Biochemist: The target is a cupin from Actinomycetes, possibly just one domain of it: MRFIEASEYTADRAWGATDVTEIDQATVRLHWTDSPYVWHVNDGPEVFVVLDGAVDMHHKTGSGEELVERLTPGRICLAEPGDEHVAHPAPVARVLVVERRGSV

The starting minibinder is: MSALIRFFAKFFDNEFFELFLTDQKKFKKEVYKLIAKFLKKNGISNASPALYEAMYKQIKKYIHRNYGKI

In silico complex, binder last:
């Protein structure tokens, strides 16, 4: 059995990650961040779970309207292929990410 | 890994990644300088703006897959 305390994890750069495990072709990673990422478009599904802290998830509708959703522990975010988004920690977060290996 | 990406990776460190996160316009300018170096090293002297943009997009895809992972 292995146990990981997400609230204790830090990295040497924003969005730095440690590999938790791999299940077939899906990666499970724990990220630490104190800085926003950049706007980008997913090429595959991504499960995004805040385990500690908070994230403001900025995303765009099909018409280009910008919306923001606050993510805290207990709330699951699914980004789908074609979703344009950027995560902003508020002000620091630990995030579990599940996605296909090598996806964006 | 492509020759362009292998060349770029030699210059890409945590400080350069922080520039990627904080100033996309300045980041693009610095990457274009590296693309110009790569092209000259490979004997290409008259590359189009479209080729630069294609190479820049390839580099951004590499960053998202290997550094961002979100």
């Amino acid at each position: 059995m292995r146990f990981i305390e997400a609230s204790e994890y830090t990295a040497d750069r924003a969005w730095g990650a440690t590999d938790v495990t791999e299940i077939d072709q899906a990666t499970v990673r724990l990220h630490w961040t104190d800085s926003p990422y950049v706007w980008h478009v997913n090429d595959g599904p991504e499960v995004f779970v805040v385990l500690d802290g908070a994230v403001d998830m900025h995303h765009k509708t099909g018409s280009g309207e910008e919306l923001v959703e606050r993510l805290t522990p207990g709330r699951i975010c699914l980004a789908e292929p074609g979703d344009e988004h950027v995560a902003h920690p508020a002000p620091v977060a630990r995030v579990l990410v599940v996605e296909r290996r090598g996806s964006v | 890994m492509s020759a362009l990406i292998r060349f770029f990776a030699k210059f890409f460190d945590n400080e350069f990644f922080e520039l990627f996160l904080t100033d996309q316009k300045k980041f693009k300018k610095e990457v274009y300088k590296l693309i110009a170096k790569f092209l000259k090293k490979n004997g290409i002297s008259n590359a189009s703006p479209a080729l630069y943009e294609a190479m820049y997009k390839q580099i951004k895809k590499y960053i998202h897959r290997n550094y961002g992972k979100i």

Structural biologist: All the structures and effects on binding discussed here are computed, not measured.

Biochemist: What happens when the binder takes the swap Tyr67Trp?

Structural biologist: Tyr67, in helix 4, rests against the target's Arg13 and hydrogen-bonds to it through the backbone. The modelled interaction gets weaker. The mutant cannot be placed reliably, so contacts offer no explanation.

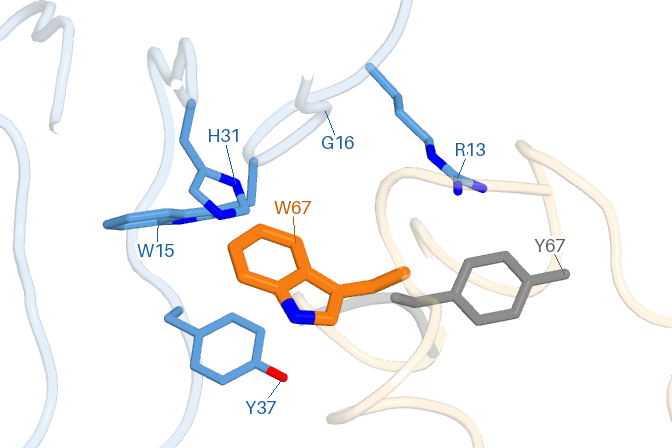
Tyr67Trp near the target's Arg13, Trp15 and Tyr37, with the old side chain gray, the new one orange and target residues blue. Throughout, dashed lines are the polar contacts of just the one model drawn; some don't hold up in repeat predictions, and the text doesn't count them.

Biochemist: And Asp23Asn with His64Asp?

Structural biologist: Asp23, in a loop, has no steady target contact. His64, in helix 4, hydrogen-bonds to the target's Tyr37 and packs against Tyr37, His40 and Val104. The pair greatly weakens the modelled interaction and leaves the pose uncertain. I suspect the lost ring, but the swaps come together.

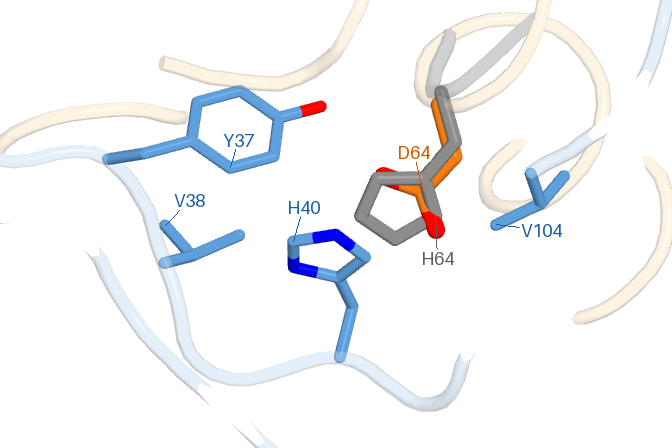
His64Asp, overlaid on the parent's pose, by the target's Tyr37, His40 and Val104.

Biochemist: What about Phe20Tyr?

Structural biologist: Phe20, in helix 2, lies against the target's Tyr37 and Val38. The modelled interaction gets much weaker, with no dependable pose. Perhaps this hydrophobic contact cannot accommodate a hydroxyl.

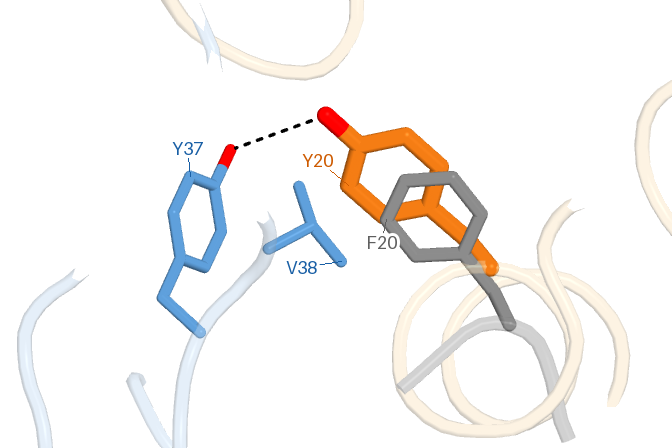
Phe20Tyr beside the target's Tyr37 and Val38.

Biochemist: How does Lys69Gly fare?

Structural biologist: Lys69, in the terminal loop, sits against the target's Arg29, a like charge, and its backbone hydrogen-bonds to His31. The modelled interaction gets stronger, making this mutant the parent. Gly69 only grazes the target, but binder Ile70 gains packing on the target's Val97 and a backbone hydrogen bond with Ala87. Relieving repulsion and freeing the tail may both help.

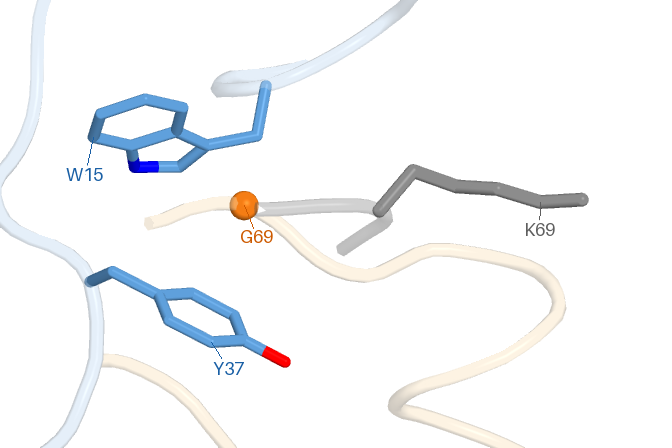
Lys69Gly, with the old binder overlaid on the new pose, near the target's Trp15 and Tyr37.

Biochemist: Then Thr22Lys with Tyr67Asp?

Structural biologist: Thr22, in helix 2, makes no lasting target contact, while Tyr67 still meets the target's Arg13. Together the swaps strengthen the modelled interaction, and both are kept. Asp67 packs on Arg13 and forms a salt bridge with it; Lys22 stays clear. Binder Asn14 gains a hydrogen bond to Arg13, while Ile70 loses its bond to Ala87. Charge pairing is plausible, though neither swap is isolated.

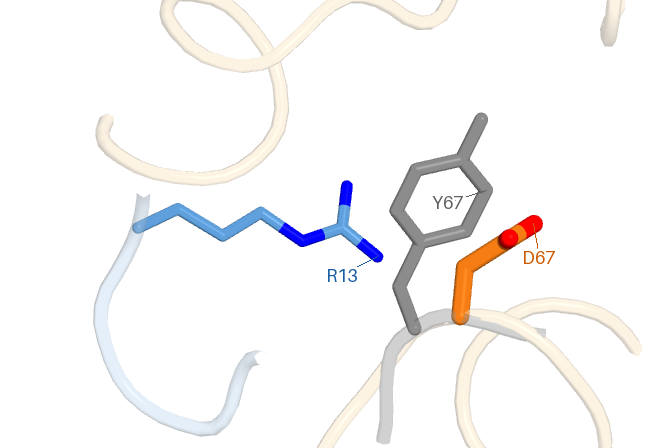
Tyr67Asp beside the target's Arg13.

Biochemist: What does Asp67Trp do?

Structural biologist: It replaces the residue salt-bridged to the target's Arg13. The modelled interaction gets stronger, and this becomes the parent. Trp67 packs on Arg13 and restores the backbone hydrogen bond. Binder Asn14 trades its bond to Arg13 for one to the target's Asp12 backbone, and Gly69's backbone bonds to the target's His31. A broad ring can suit arginine, but tryptophan scored below tyrosine in the starting design, so its value probably depends on context, perhaps on Gly69.

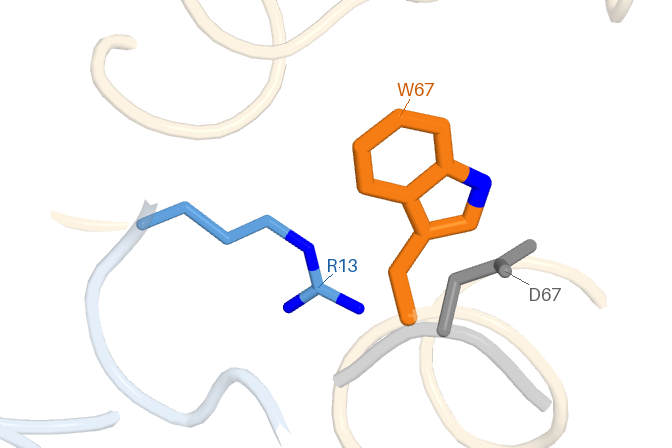
Asp67Trp beside the target's Arg13.

Biochemist: And Ile63Val with Ile70Tyr?

Structural biologist: Ile63, in helix 4, brushes the target's Tyr37. Ile70 nestles among the target's Trp15, His31, Tyr37 and Phe48, its backbone bonded to His40. This mutant has a weaker modelled interaction. Val63 loses touch, while Tyr70 reaches the target's His85, Ala87 and Val97 and hydrogen-bonds to Ala87's backbone. Those added contacts don't explain the decline, and either swap could be responsible.

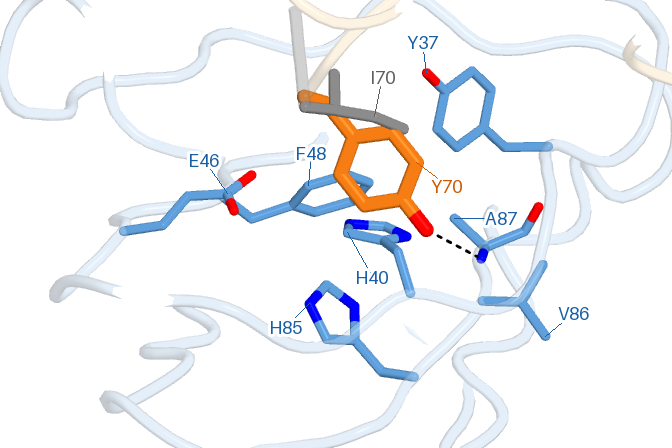
Ile70Tyr among the target's Tyr37, His40, Phe48, His85 and Ala87.

Biochemist: What about His64Asp alone?

Structural biologist: His64 still bonds to the target's Tyr37 and packs on Tyr37, His40 and Val104. The modelled interaction weakens sharply. Asp64 keeps the hydrogen bond and the Val104 contact but stops packing on Tyr37 and His40, even as binder Arg65 gains a salt bridge with the target's Asp43. The ring's packing seems to matter, and a negative charge may be unwelcome.

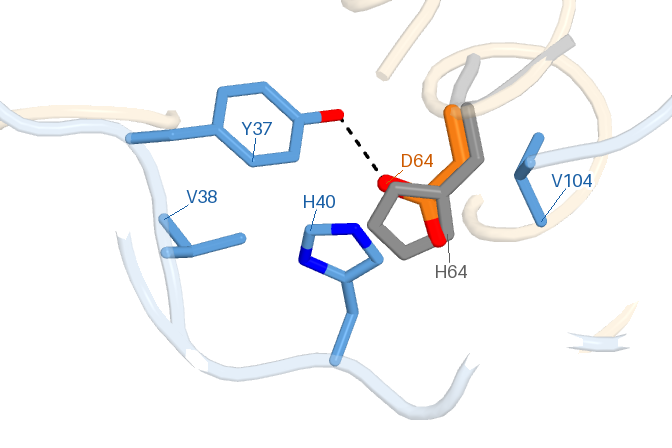
His64Asp by the target's Tyr37, His40 and Val104.

Biochemist: How about Phe20His with Arg65Tyr?

Structural biologist: Phe20 covers the target's Tyr37 and Val38. Arg65, in helix 4, touches the target's Gly102 and hydrogen-bonds to its backbone. The modelled interaction becomes much weaker. His20 retains only Val38, and Tyr65 packs on Gly102 and Val104 without the hydrogen bond. Either loss could contribute.

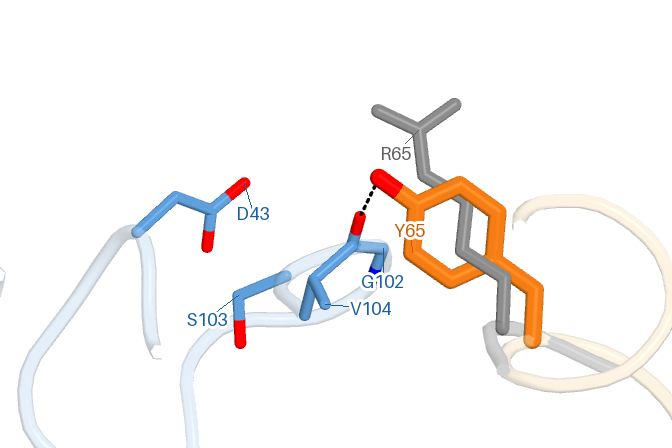
Arg65Tyr near the target's Asp43, Gly102 and Val104.

Biochemist: And Leu21His with Ile63Leu?

Structural biologist: Leu21, in helix 2, leans on the target's Trp15 and Tyr37, and Ile63 skims Tyr37. The result is a far weaker modelled interaction and no trustworthy placement. Polar histidine may suit that aromatic patch poorly, though Leu63 could share the blame.

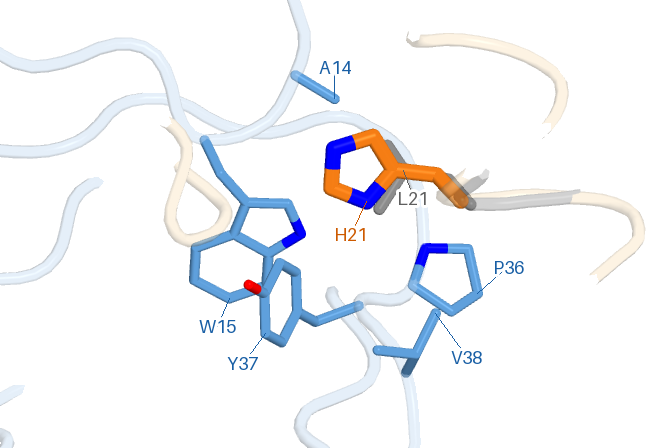
Leu21His, overlaid on the parent's pose, near the target's Trp15 and Tyr37.

Biochemist: What does Phe20Leu give?

Structural biologist: It removes the ring lying on the target's Tyr37 and Val38. The modelled interaction gets much weaker. Leu20 touches Val38 but not Tyr37, and binder Asn14 loses its bond to the target's Asp12 backbone. Hydrophobicity alone seems insufficient; phenylalanine's shape probably matters too.

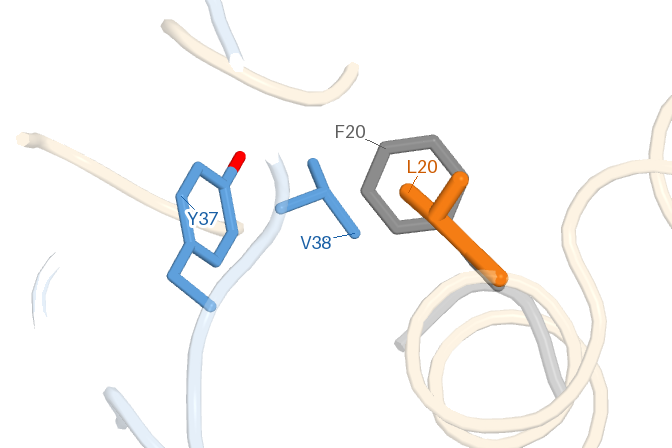
Phe20Leu beside the target's Tyr37 and Val38.

Biochemist: And Trp67Glu?

Structural biologist: Trp67 has packing and a backbone hydrogen bond with the target's Arg13. With glutamate, the modelled interaction gets weaker. A salt bridge replaces those contacts. Binder Asn14 switches from the target's Asp12 backbone to Arg13, and Gly69 loses its bond to the target's His31. As with aspartate, charge pairing appears to offer less than tryptophan does here.

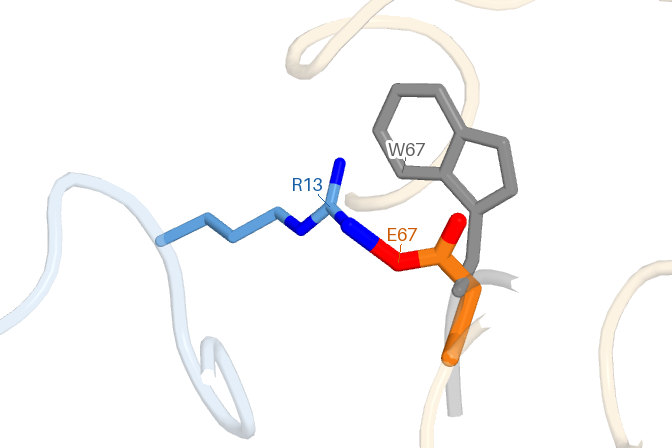
Trp67Glu beside the target's Arg13.

Biochemist: What about Tyr32Phe with Trp67Tyr?

Structural biologist: Tyr32, in helix 3, has no regular target contact, and Trp67 lies on the target's Arg13. The modelled interaction weakens. Phe32 stays away and Tyr67 keeps the same Arg13 contacts, but Gly69's bond to the target's His31 disappears. Tryptophan may position the tail better, although an effect of Phe32 cannot be excluded.

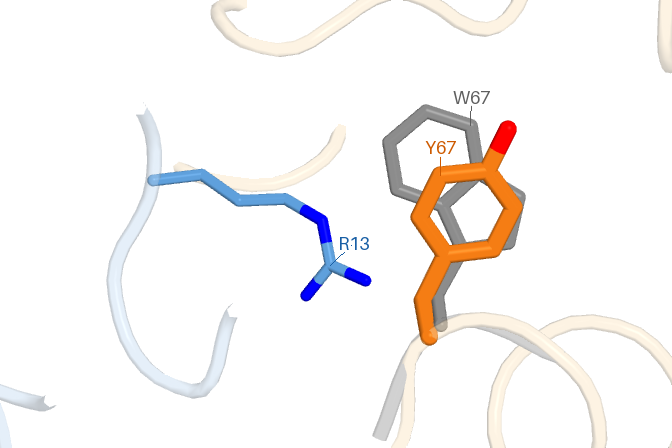
Trp67Tyr beside the target's Arg13.

Biochemist: How do Phe17Leu and Leu21His fare together?

Structural biologist: Both sit in helix 2, Phe17 against the target's Arg13 and Tyr37, and Leu21 against Trp15 and Tyr37. The modelled interaction is greatly weakened, and the pose is unreliable. Both swaps may disturb packing around Tyr37, but their effects cannot be separated.

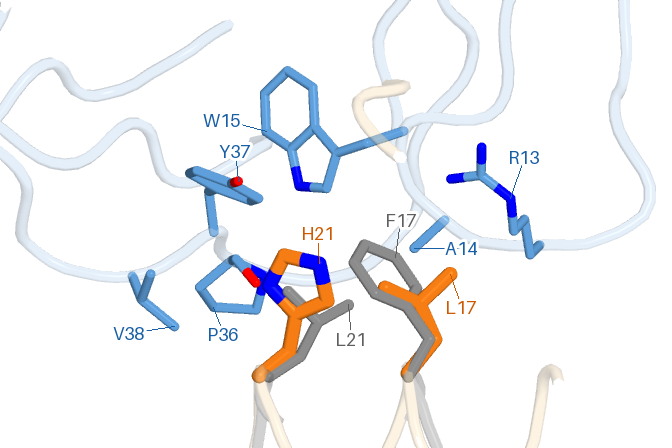
Phe17Leu and Leu21His, overlaid on the parent's pose, near the target's Arg13, Trp15 and Tyr37.

Biochemist: And Leu21Pro?

Structural biologist: That replaces the leucine contacting the target's Trp15 and Tyr37. The modelled interaction gets far weaker, and no convincing pose emerges. Proline has less reach and lacks the backbone amide hydrogen a helix uses, so both packing and helix 2 may suffer.

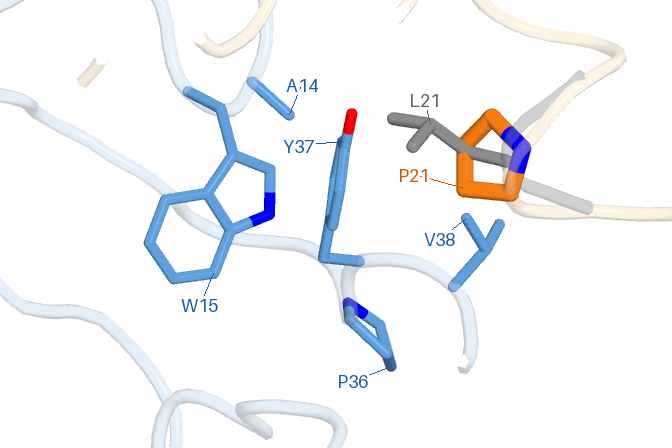
Leu21Pro, overlaid on the parent's pose, near the target's Trp15 and Tyr37.

Biochemist: What happens with Asn14Val and Phe20Tyr?

Structural biologist: Asn14, in helix 2, hydrogen-bonds to the side chain and backbone of the target's Asp12 and touches Arg13. Phe20 rests on the target's Tyr37 and Val38. The modelled interaction weakens greatly. Val14 keeps only Arg13 and Tyr20 only Val38, while binder Phe17 comes off Tyr37 and Arg65 stops packing on the target's Gly102. Phe20Tyr was costly alone earlier, so Val14's share is unclear.

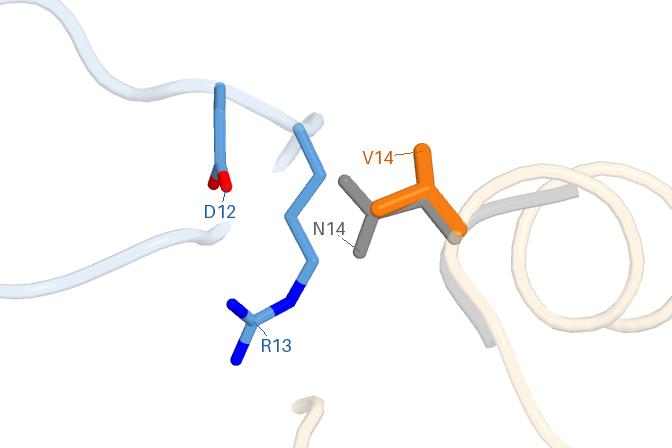
Asn14Val beside the target's Asp12 and Arg13.

Biochemist: And Gly69Glu with Ile70Gln?

Structural biologist: Gly69's backbone bonds to the target's His31, and Ile70 sits among Trp15, His31, Tyr37 and Phe48. A much weaker modelled interaction follows, without a credible pose. Polar glutamine may fit that aromatic pocket badly, or glutamate may constrain the tail.

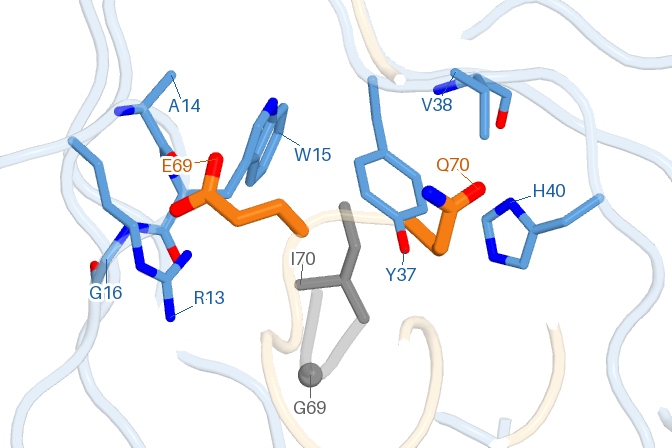
Gly69Glu and Ile70Gln, overlaid on the parent's pose, near the target's Trp15, Tyr37 and His40.

Biochemist: What about His64Asp with Gly69Lys?

Structural biologist: His64 packs on the target's Tyr37, His40 and Val104, and Gly69 bonds to His31. The modelled interaction gets much weaker, with the binder's placement unresolved. That fits the earlier comparisons, which separately favor histidine over aspartate at 64 and glycine over lysine at 69.

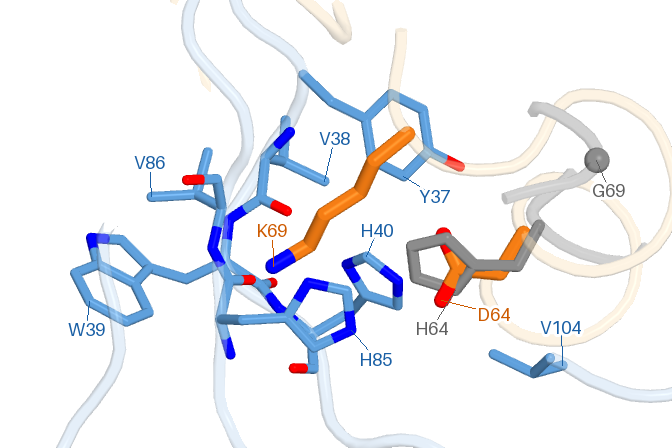
His64Asp and Gly69Lys, overlaid on the parent's pose, near the target's Tyr37, His40 and Val104.

Biochemist: And Gly68Trp?

Structural biologist: Gly68, at the end of helix 4, lightly contacts the target's Trp15, His31 and Tyr37. The swap makes the modelled interaction far weaker. Trp68 packs on the target's Arg29, His31 and Tyr37 and gains a backbone bond with Ala17. However, binder Asn14 loses its bond to the target's Asp12 backbone, and Gly69 its bond to His31. The bulk probably displaces the binder.

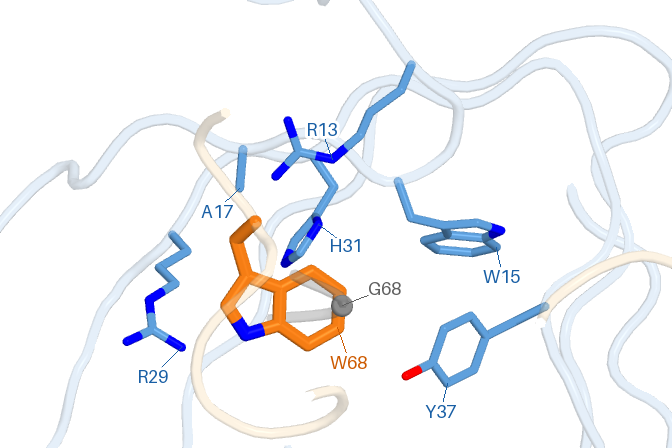
Gly68Trp, with the old binder overlaid on the new pose, near the target's Ala17, Arg29, His31 and Tyr37.

Biochemist: Which design is best overall?

Structural biologist: The parent carrying Thr22Lys, Tyr67Trp and Lys69Gly. Its modelled interaction is far stronger than the starting design's, and its interface is confidently predicted. Its sequence is: MSALIRFFAKFFDNEFFELFLKDQKKFKKEVYKLIAKFLKKNGISNASPALYEAMYKQIKKYIHRNWGGI

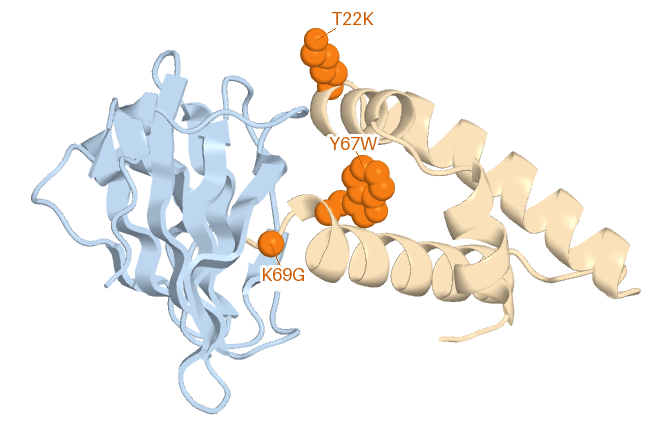
The final complex, with the target pale blue, the binder pale orange and side chains that differ from the start as orange spheres.

Biochemist: So what does this target want from a binder?

Structural biologist: The predictions favor close packing around the target's Tyr37, supplied by binder Phe17, Phe20, Leu21, His64 and Ile70. Position 20 prefers a nonpolar aromatic ring, 21 a helix-friendly hydrophobe, and 64 a histidine that both packs and hydrogen-bonds. Glycines at 68 and 69 appear to let the tail settle, and with them tryptophan at 67 suits the target's Arg13 better than an acid does.

Hydrophobic Ile70 in the aromatic pocket, and Asn14 and Arg65 as hydrogen-bond partners for the target's Asp12 and Gly102, also look worth keeping, though they, like Phe17, change only in paired swaps. The predictions argue against tyrosine or leucine at 20, proline at 21, aspartate at 64, bulk at 68, and lysine at 69 beside the target's Arg29.